# A minibinder for the lipoprotein VirB7

The target is the type IV secretion system putative lipoprotein VirB7 from Bacteroidota.

Target sequence: MKKIVFFTLILAGLASCQNATDVPQLELTLSKEIKKNTELSTFIMQAKDNANELARGCVEMHEKAQQYLTVNFDSLDTAQQEQLVKLDYEYVEMWYKFNVKFTEQTVQLMEYLKDESIPKEELIEMGKSIAQVNTFVQELKDTYGQDLKLDPYPAPVQ

Starting binder sequence: MKTFNEIQDDFVEMLDNGDVSADKLKDILRDFIDLMKENPDLFSDEMIETLEEVVEKVNDYSLLLKAFIMWLFRFISSIFYRKRRR

Modelled complex:
Amino acid sequence: MKKIVFFTLILAGLASCQNATDVPQLELTLSKEIKKNTELSTFIMQAKDNANELARGCVEMHEKAQQYLTVNFDSLDTAQQEQLVKLDYEYVEMWYKFNVKFTEQTVQLMEYLKDESIPKEELIEMGKSIAQVNTFVQELKDTYGQDLKLDPYPAPVQ
Amino acid sequence: MKTFNEIQDDFVEMLDNGDVSADKLKDILRDFIDLMKENPDLFSDEMIETLEEVVEKVNDYSLLLKAFIMWLFRFISSIFYRKRRR
């Protein structure tokens, strides 16, 4: 049993943003403390934009998969089955591209954590915003990860 | 030396018990640093040194530190997954 459960246990009970057009969106309102700091504002808004780009990709890939699955699975021919496998690869690649941007932001977040000049009020609000991004991305994984035969974020085997 | 899963279990237990402090969060980071050093083909020396500086310079508990650790679990998991995807 994979133990990424602490993300689920940490959820603040945030209601997912309802999107009448069927694409979930992370809606972040920057606090006054964050708005005063252009660098932090830019970082948080980029994290929001990256998460929302991922959401759009998840919905797009799900819809592509569904057009094959609305036909009886046993009636799919070999070419159709191969296309589903290809879609699974594209889905993994989409998450990989998100992770590249995530890596860049991880490094920058480390720099903020060691920066003693950032006021505590800004660190508190950064923490709230980053927690919302974490929850939203986890919800995307929980909602659309069932479209994959591979867990995009399995725990390492050591 | 702890595995990724053992570090995760420790963090989850810390949260479940409500026993969260800057010192305990730093212990999680030190475990991650040790794990990263055991995998030098996956984690650059620069990244490891930066995380060591975070441990040294962070003095107080903050929501950002906790959120960063959750972020870091996802980051490290994705790197190990990429290695195993072949």
């Amino acid at each position: 049993m994979k133990k990424i459960v602490f993300f689920t246990l940490i959820l603040a009970g945030l209601a997912s943003c309802q999107n009448a057009t069927d694409v979930p969106q992370l809606e972040l309102t920057l606090s006054k403390e964050i708005k005063k700091n252009t660098e932090l504002s830019t970082f948080i808004m980029q994290a929001k934009d990256n998460a929302n780009e991922l959401a759009r990709g998840c919905v797009e890939m799900h819809e592509k998969a569904q057009q094959y699955l609305t036909v009886n699975f046993d009636s799919l021919d070999t070419a159709q089955q191969e296309q589903l496998v290809k879609l699974d690869y594209e889905y993994v690649e989409m998450w990989y591209k998100f992770n590249v941007k995530f890596t860049e932001q991880t490094v920058q977040l480390m720099e903020y954590l060691k920066d003693e000049s950032i006021p505590k009020e800004e660190l508190i609000e950064m923490g709230k915003s980053i927690a919302q991004v974490n929850t939203f991305v986890q919800e995307l994984k929980d909602t659309y990860g069932q479209d994959l035969k591979l867990d995009p974020y399995p725990a390492p085997v050591q | 030396m702890k595995t990724f899963n053992e570090i995760q279990d420790d963090f989850v237990e810390m949260l479940d018990n409500g026993d969260v402090s800057a010192d305990k969060l730093k212990d999680i980071l030190r475990d991650f640093i040790d794990l990263m050093k055991e995998n030098p083909d996956l984690f650059s020396d620069e990244m490891i040194e930066t995380l060591e500086e975070v441990v040294e310079k962070v003095n107080d508990y903050s929501l950002l530190l906790k959120a960063f650790i959750m972020w870091l679990f996802r980051f490290i998991s994705s790197i190990f997954y990429r290695k195993r995807r072949r």

All structures and effects on binding described here are computed predictions, not measurements.

## Helix 4 and nearby positions

The first round makes the binder swap F68L, for which we'd expect weaker binding than that of the running best, here the starting design. In binder helix 4, F68 rests against target L109, M110 and L113. Leucine loses L113, suggesting that it is too small to span this hydrophobic patch. New contacts from binder Y61 to target L123 and binder W71 to target N134 do not make up the difference.

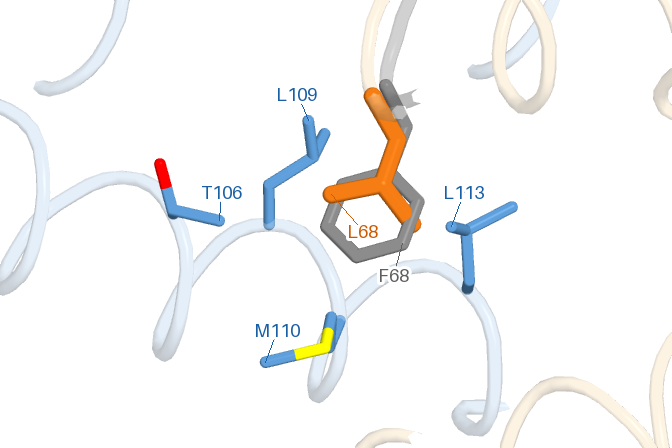
F68L beside target T106, L109, M110 and L113, with the old side chain gray, the new one orange and target residues blue. These views use one predicted model apiece and draw its polar contacts as dashes; the discussion ignores those that don't recur across predictions.

After F68L+L72W, the predicted interface is far less stable. Binder L72 only grazes target T106, and the variant has no reliable placement. Since F68L alone costs less, the bulky tryptophan probably adds to the damage.

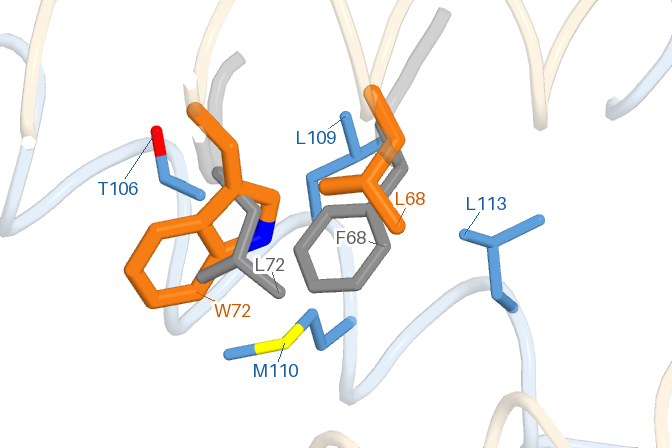
F68L+L72W near target T106, L109, M110 and L113.

Modeling suggests that D9L+F75M greatly loosens binding. Binder D9, in helix 1, brushes target K3, while binder F75, in helix 4, brushes target T103. Such light contacts do not explain why the model can no longer place the binder, and neither swap can be singled out.

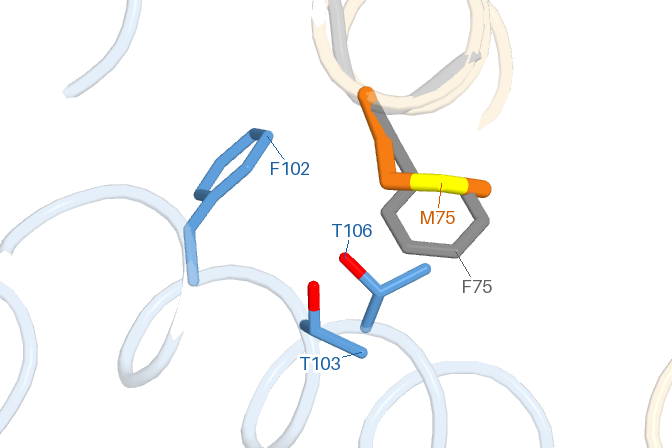
F75M laid onto the earlier pose, near target F102, T103 and T106.

The binder with V58A is predicted to match the running best. Valine, in the loop before helix 4, sits against target L113, whereas alanine only skims target L113 and K114. Binder Y61 gains target L123, which may offset the loss. The starting design stays.

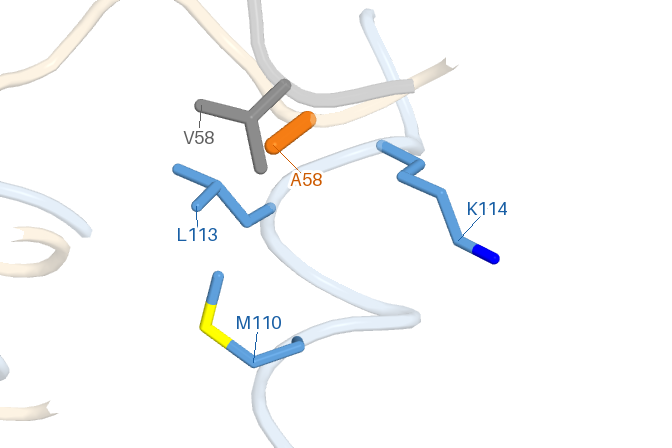
V58A near target M110, L113 and K114, with the old binder laid onto the new pose.

Following F75Y, the target is expected to be bound far worse. The swap adds only a hydroxyl to a ring that grazes target T103, yet no dependable pose remains. The site may lack room for a larger, more polar ring, though the contacts cannot establish this.

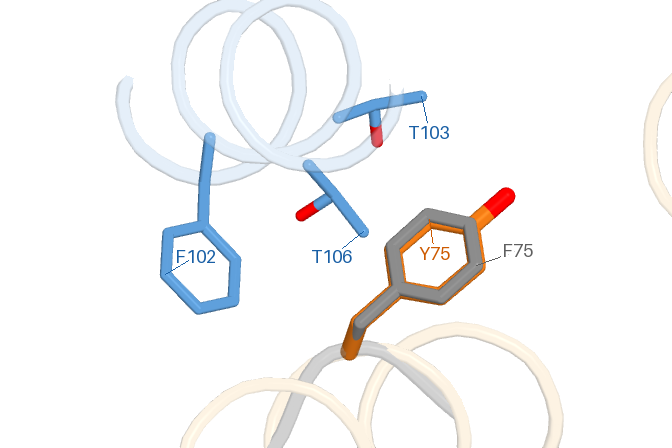
F75Y laid onto the earlier pose, near target F102, T103 and T106.

For M70V+F80L, we'd expect much weaker binding. In helix 4, binder M70 leans on target F6, and binder F80 has no lasting partner. Valine is shorter and less suited to helices than methionine, but with both swaps present and the placement uncertain, the cause stays open.

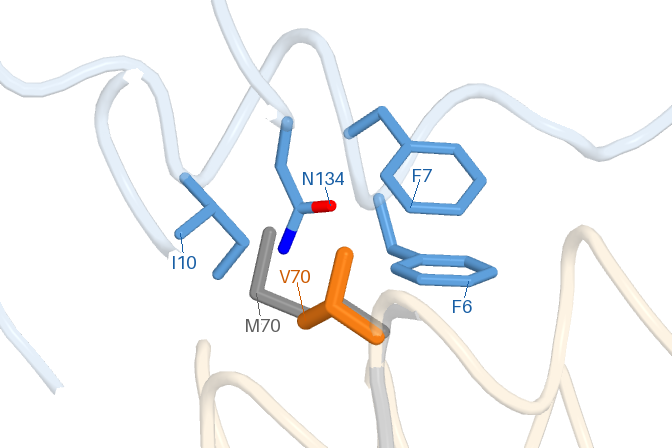
M70V laid onto the earlier pose, near target F6, F7, I10 and N134.

## Helices 3 and 4

With L51N, the modeled interface is far less stable. Binder L51, in helix 3, lies against target M110, and the asparagine variant finds no convincing pose. Losing a hydrophobic contact may contribute, as may asparagine's poor fit in helices.

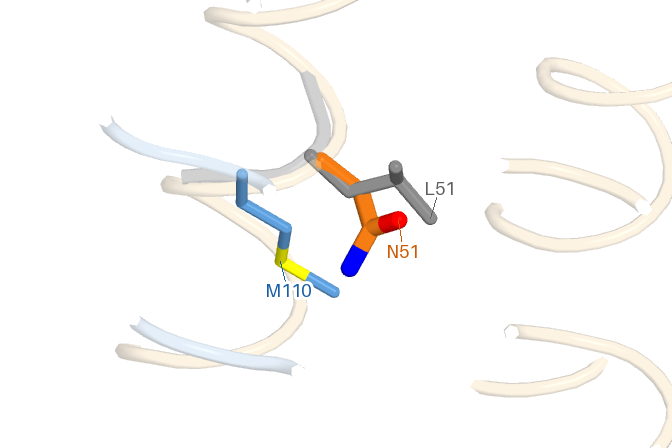
L51N laid onto the earlier pose, near target M110.

The modeled complex suggests that A67S+R82V greatly tightens binding, and both helix 4 swaps are carried forward. Binder A67 touches target I130 and makes a backbone hydrogen bond to target N134. Serine keeps both, adds contacts with target G127 and A131, and hydrogen-bonds to the backbone of G127. A small polar side chain plausibly suits the space that glycine leaves open. Binder V82 touches target Y96, as arginine does.

The pose also shifts: binder T50 reaches target K114, binder Y61 reaches target K120, and binder L64 leaves target G127. The serine offers the more visible explanation, but neither swap is tested alone.

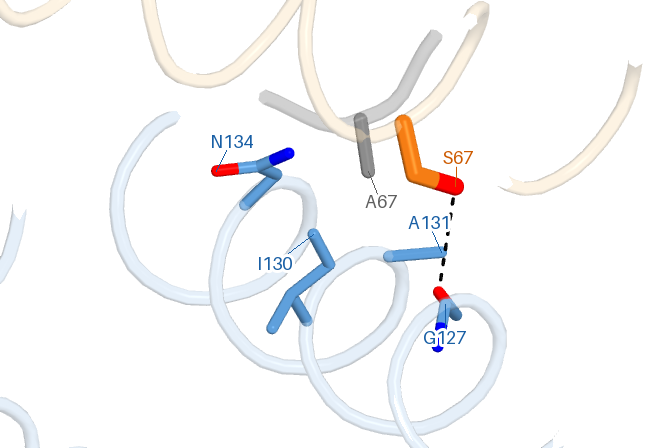
A67S among target G127, I130, A131 and N134.

The binder with T50S is predicted to fall far short of the new running best. In helix 3, threonine touches target M110 and K114. Serine, one methyl group smaller, ends up against target V100 in a different pose, so that methyl may help hold the helix in place.

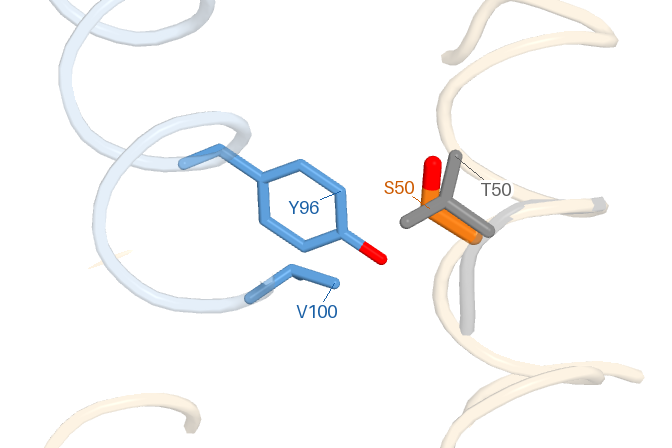
T50S near target Y96 and V100, with the old binder laid onto the new pose.

Following F68W, the target is expected to be bound much more poorly. Phenylalanine covers target L109, M110 and L113, but tryptophan yields no trustworthy pose. With leucine apparently too small and tryptophan perhaps too large, the patch seems selective for size and shape.

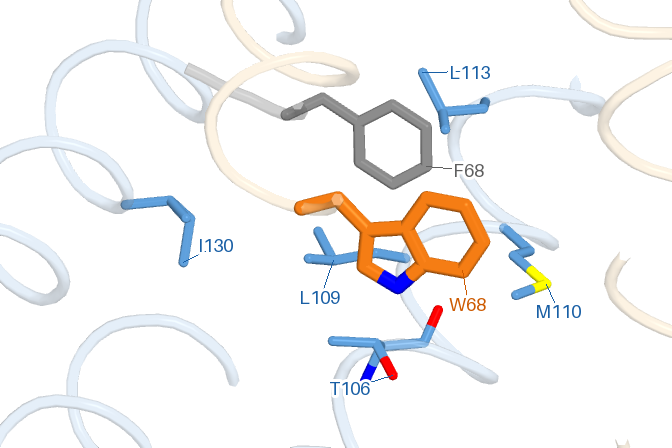
F68W near target T106, L109, M110, L113 and I130.

For L51E, we'd expect binding on par with the running best, which is retained. Glutamate gives up leucine's contact with target M110 and finds no steady partner in a different pose. A hydrophobic residue is thus not always required here. Glutamate favors helices more than asparagine does, but the two swaps are made in different backgrounds.

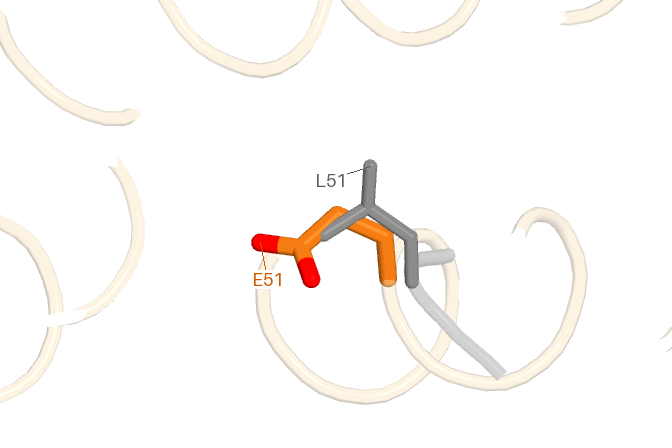
L51E with the old binder laid onto the new pose and no target residue close enough to draw.

After T50Y+R74W, the predicted interface is much less stable. Binder Y50 keeps target M110 but loses K114. In helix 4, binder R74 lies along target F102, N134 and V137 and hydrogen-bonds to N134, whereas tryptophan touches only target F98 and V137. As the pose shifts, binder S67 loses its bond to target G127, and binder Y61 and L64 change or lose partners. Together, the two large rings seem to disturb the hydrogen-bonded fit.

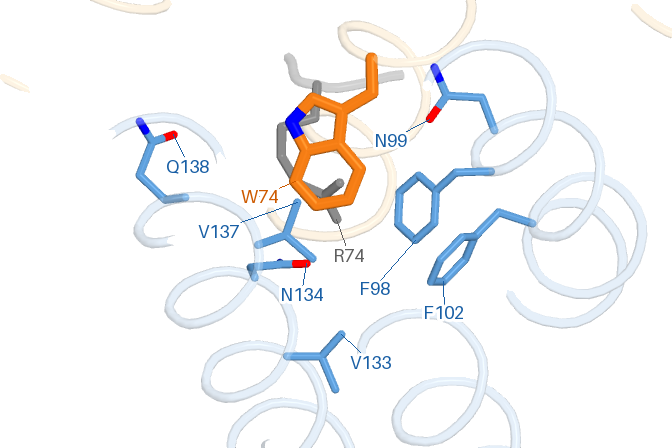
R74W near target F98, N99, F102, V133, N134, V137 and Q138.

Modeling suggests that M47Q+S78K sharply loosens binding. Binder M47, in helix 3, skims target V107 and M110, and binder S78, in helix 4, sits against target N99. The variant cannot be placed with confidence. Lysine might crowd the site, or glutamine might suit nonpolar neighbors poorly, but the effects cannot be separated.

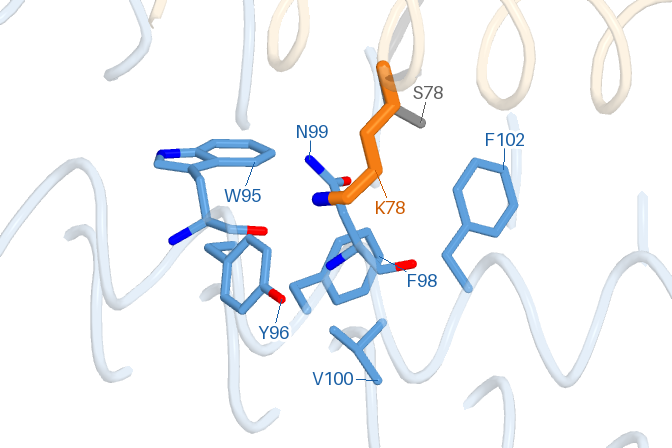
S78K laid onto the earlier pose, near target W95, Y96, F98, N99, V100 and F102.

## The two ends of helix 4

The binder with R85L is predicted to match the running best and is not adopted. Near the binder's C-terminus, arginine forms a salt bridge with target D88 and touches target V92. Leucine keeps only V92 in a shifted pose, so this peripheral salt bridge appears dispensable.

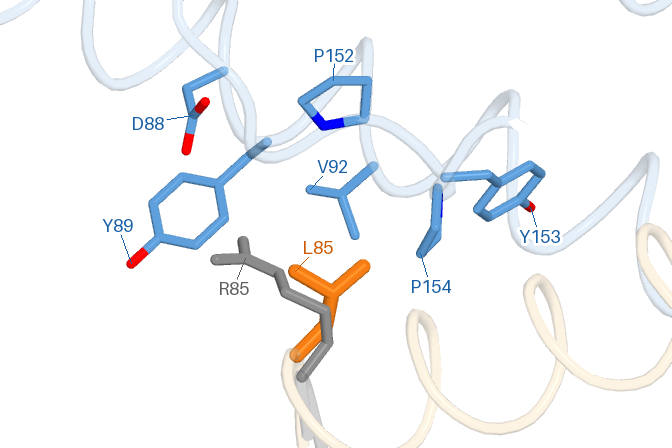
R85L near target D88, Y89, V92, P152, Y153 and P154.

Following Y61D, the target is expected to be bound better, and this variant becomes the running best. In the loop before helix 4, tyrosine rests on target K120 and L123. Aspartate touches target I124 instead, and binder T50 loses target K114. A negative charge may suit the nearby lysines, and aspartate often stabilizes the start of a helix. No new salt bridge appears, however, so the contacts leave the gain unexplained.

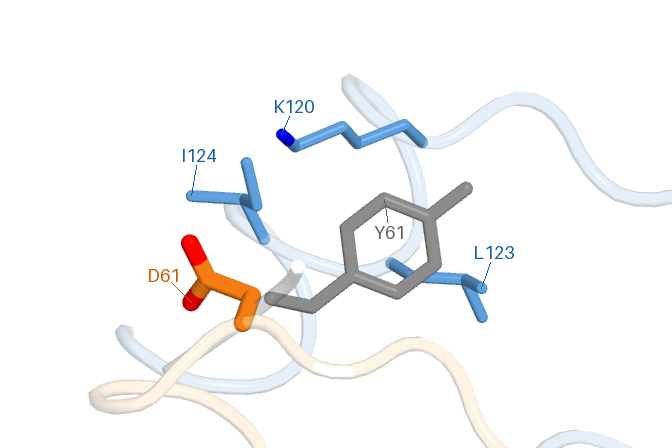
Y61D near target K120, L123 and I124.

## Around the hydrophobic patch

For V54T+M70E, we'd expect binding about equal to that of the running best, which stays. In helix 3, binder V54 touches target M110 and L113. Threonine, similar in shape, keeps L113 and hydrogen-bonds to the backbone of M110. Binder position 70 goes from grazing target N134 to making a backbone hydrogen bond with it. In the shifted pose, binder R74 bonds to target Q138 and binder S78 meets target N99, while binder L63 leaves target K128. Extra hydrogen bonds may merely repay the cost of shedding water.

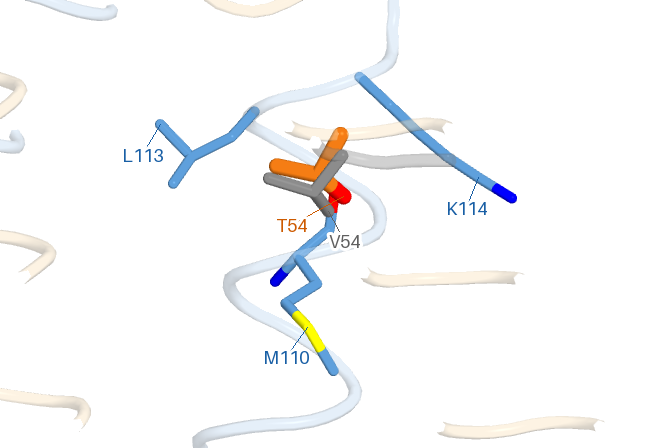
V54T near target M110, L113 and K114.

After F68E+Y81F, the predicted interface is far less stable, with no reliable pose. Binder F68 covers target L109, M110 and L113, and binder Y81 touches target Q146. A charge facing that hydrophobic patch is the likelier problem, given the other swaps at position 68, although losing the tyrosine hydroxyl may contribute.

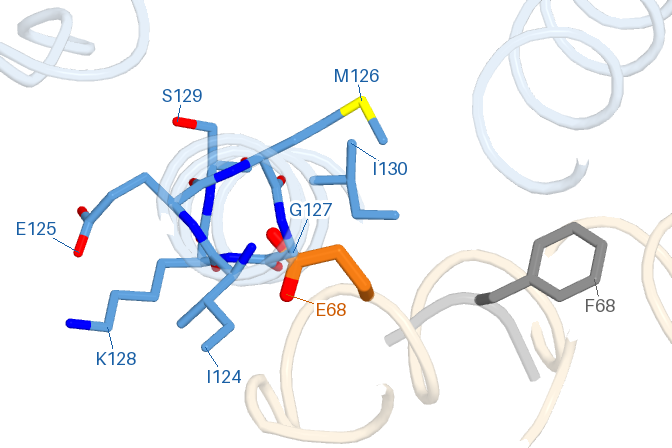
F68E laid onto the earlier pose, near target residues I124 through I130.

The modeled complex suggests that L64Y+L72W greatly loosens binding. In helix 4, binder L64 bridges target L113 and L123, whereas tyrosine trades L113 for I124. Binder W72 presses on target T106 and M110, where leucine only brushes T106. The pose shifts, and binder D61 gains a salt bridge to target K120 but leaves I124. Binder V58 and L63 lose target L113 and K128, respectively. The added bulk may pry the binder from its seat.

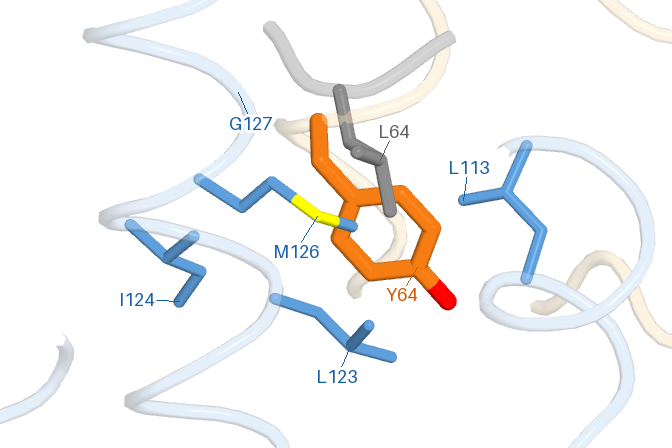
L64Y near target L113, L123, I124, M126 and G127.

## What the target wants from a binder

The best design overall carries Y61D+A67S+R82V. It is predicted to bind far better than the starting design, with a confidently modeled interface.

Final binder sequence: MKTFNEIQDDFVEMLDNGDVSADKLKDILRDFIDLMKENPDLFSDEMIETLEEVVEKVNDDSLLLKSFIMWLFRFISSIFYVKRRR

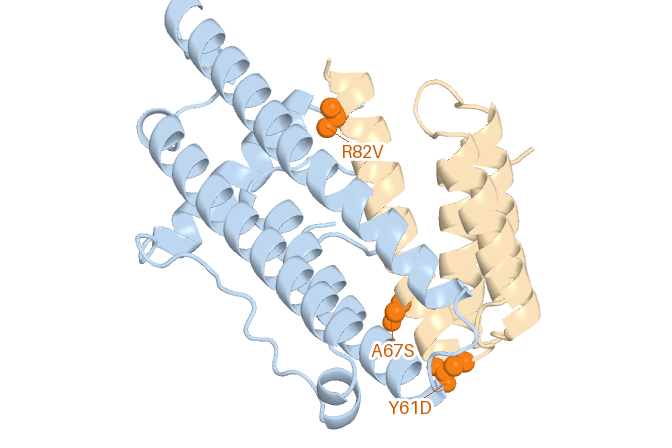
The final complex, with the target pale blue, the binder pale orange and side chains that differ from the start as orange spheres.

The predictions favor closely fitted hydrophobic side chains over target L109, M110 and L113. Binder F68 is the best-supported choice, flanked by L64, V54 and T50. Binder W71, never swapped, lies among target F43, F102, Q105, T106, L109 and I130 and hydrogen-bonds to T106. Next to it, binder F75 covers target F102, T103 and T106.

Polar groups are favored at particular sites: a small hydroxyl at binder 67 for the backbone of target G127, arginine at binder 74 for target N134, and aspartate at binder 61. The evidence for S67, V82 and R74 comes only from paired swaps. Binder positions 58 and 85 appear more tolerant.

The predictions disfavor replacing binder F68 or F75, trimming T50 to serine, and placing asparagine at 51. Large rings at binder 50, 64, 72 and 74 also fare badly, though only in combinations. On this surface, preserving the fit appears to matter more than adding bulk or hydrogen bonds.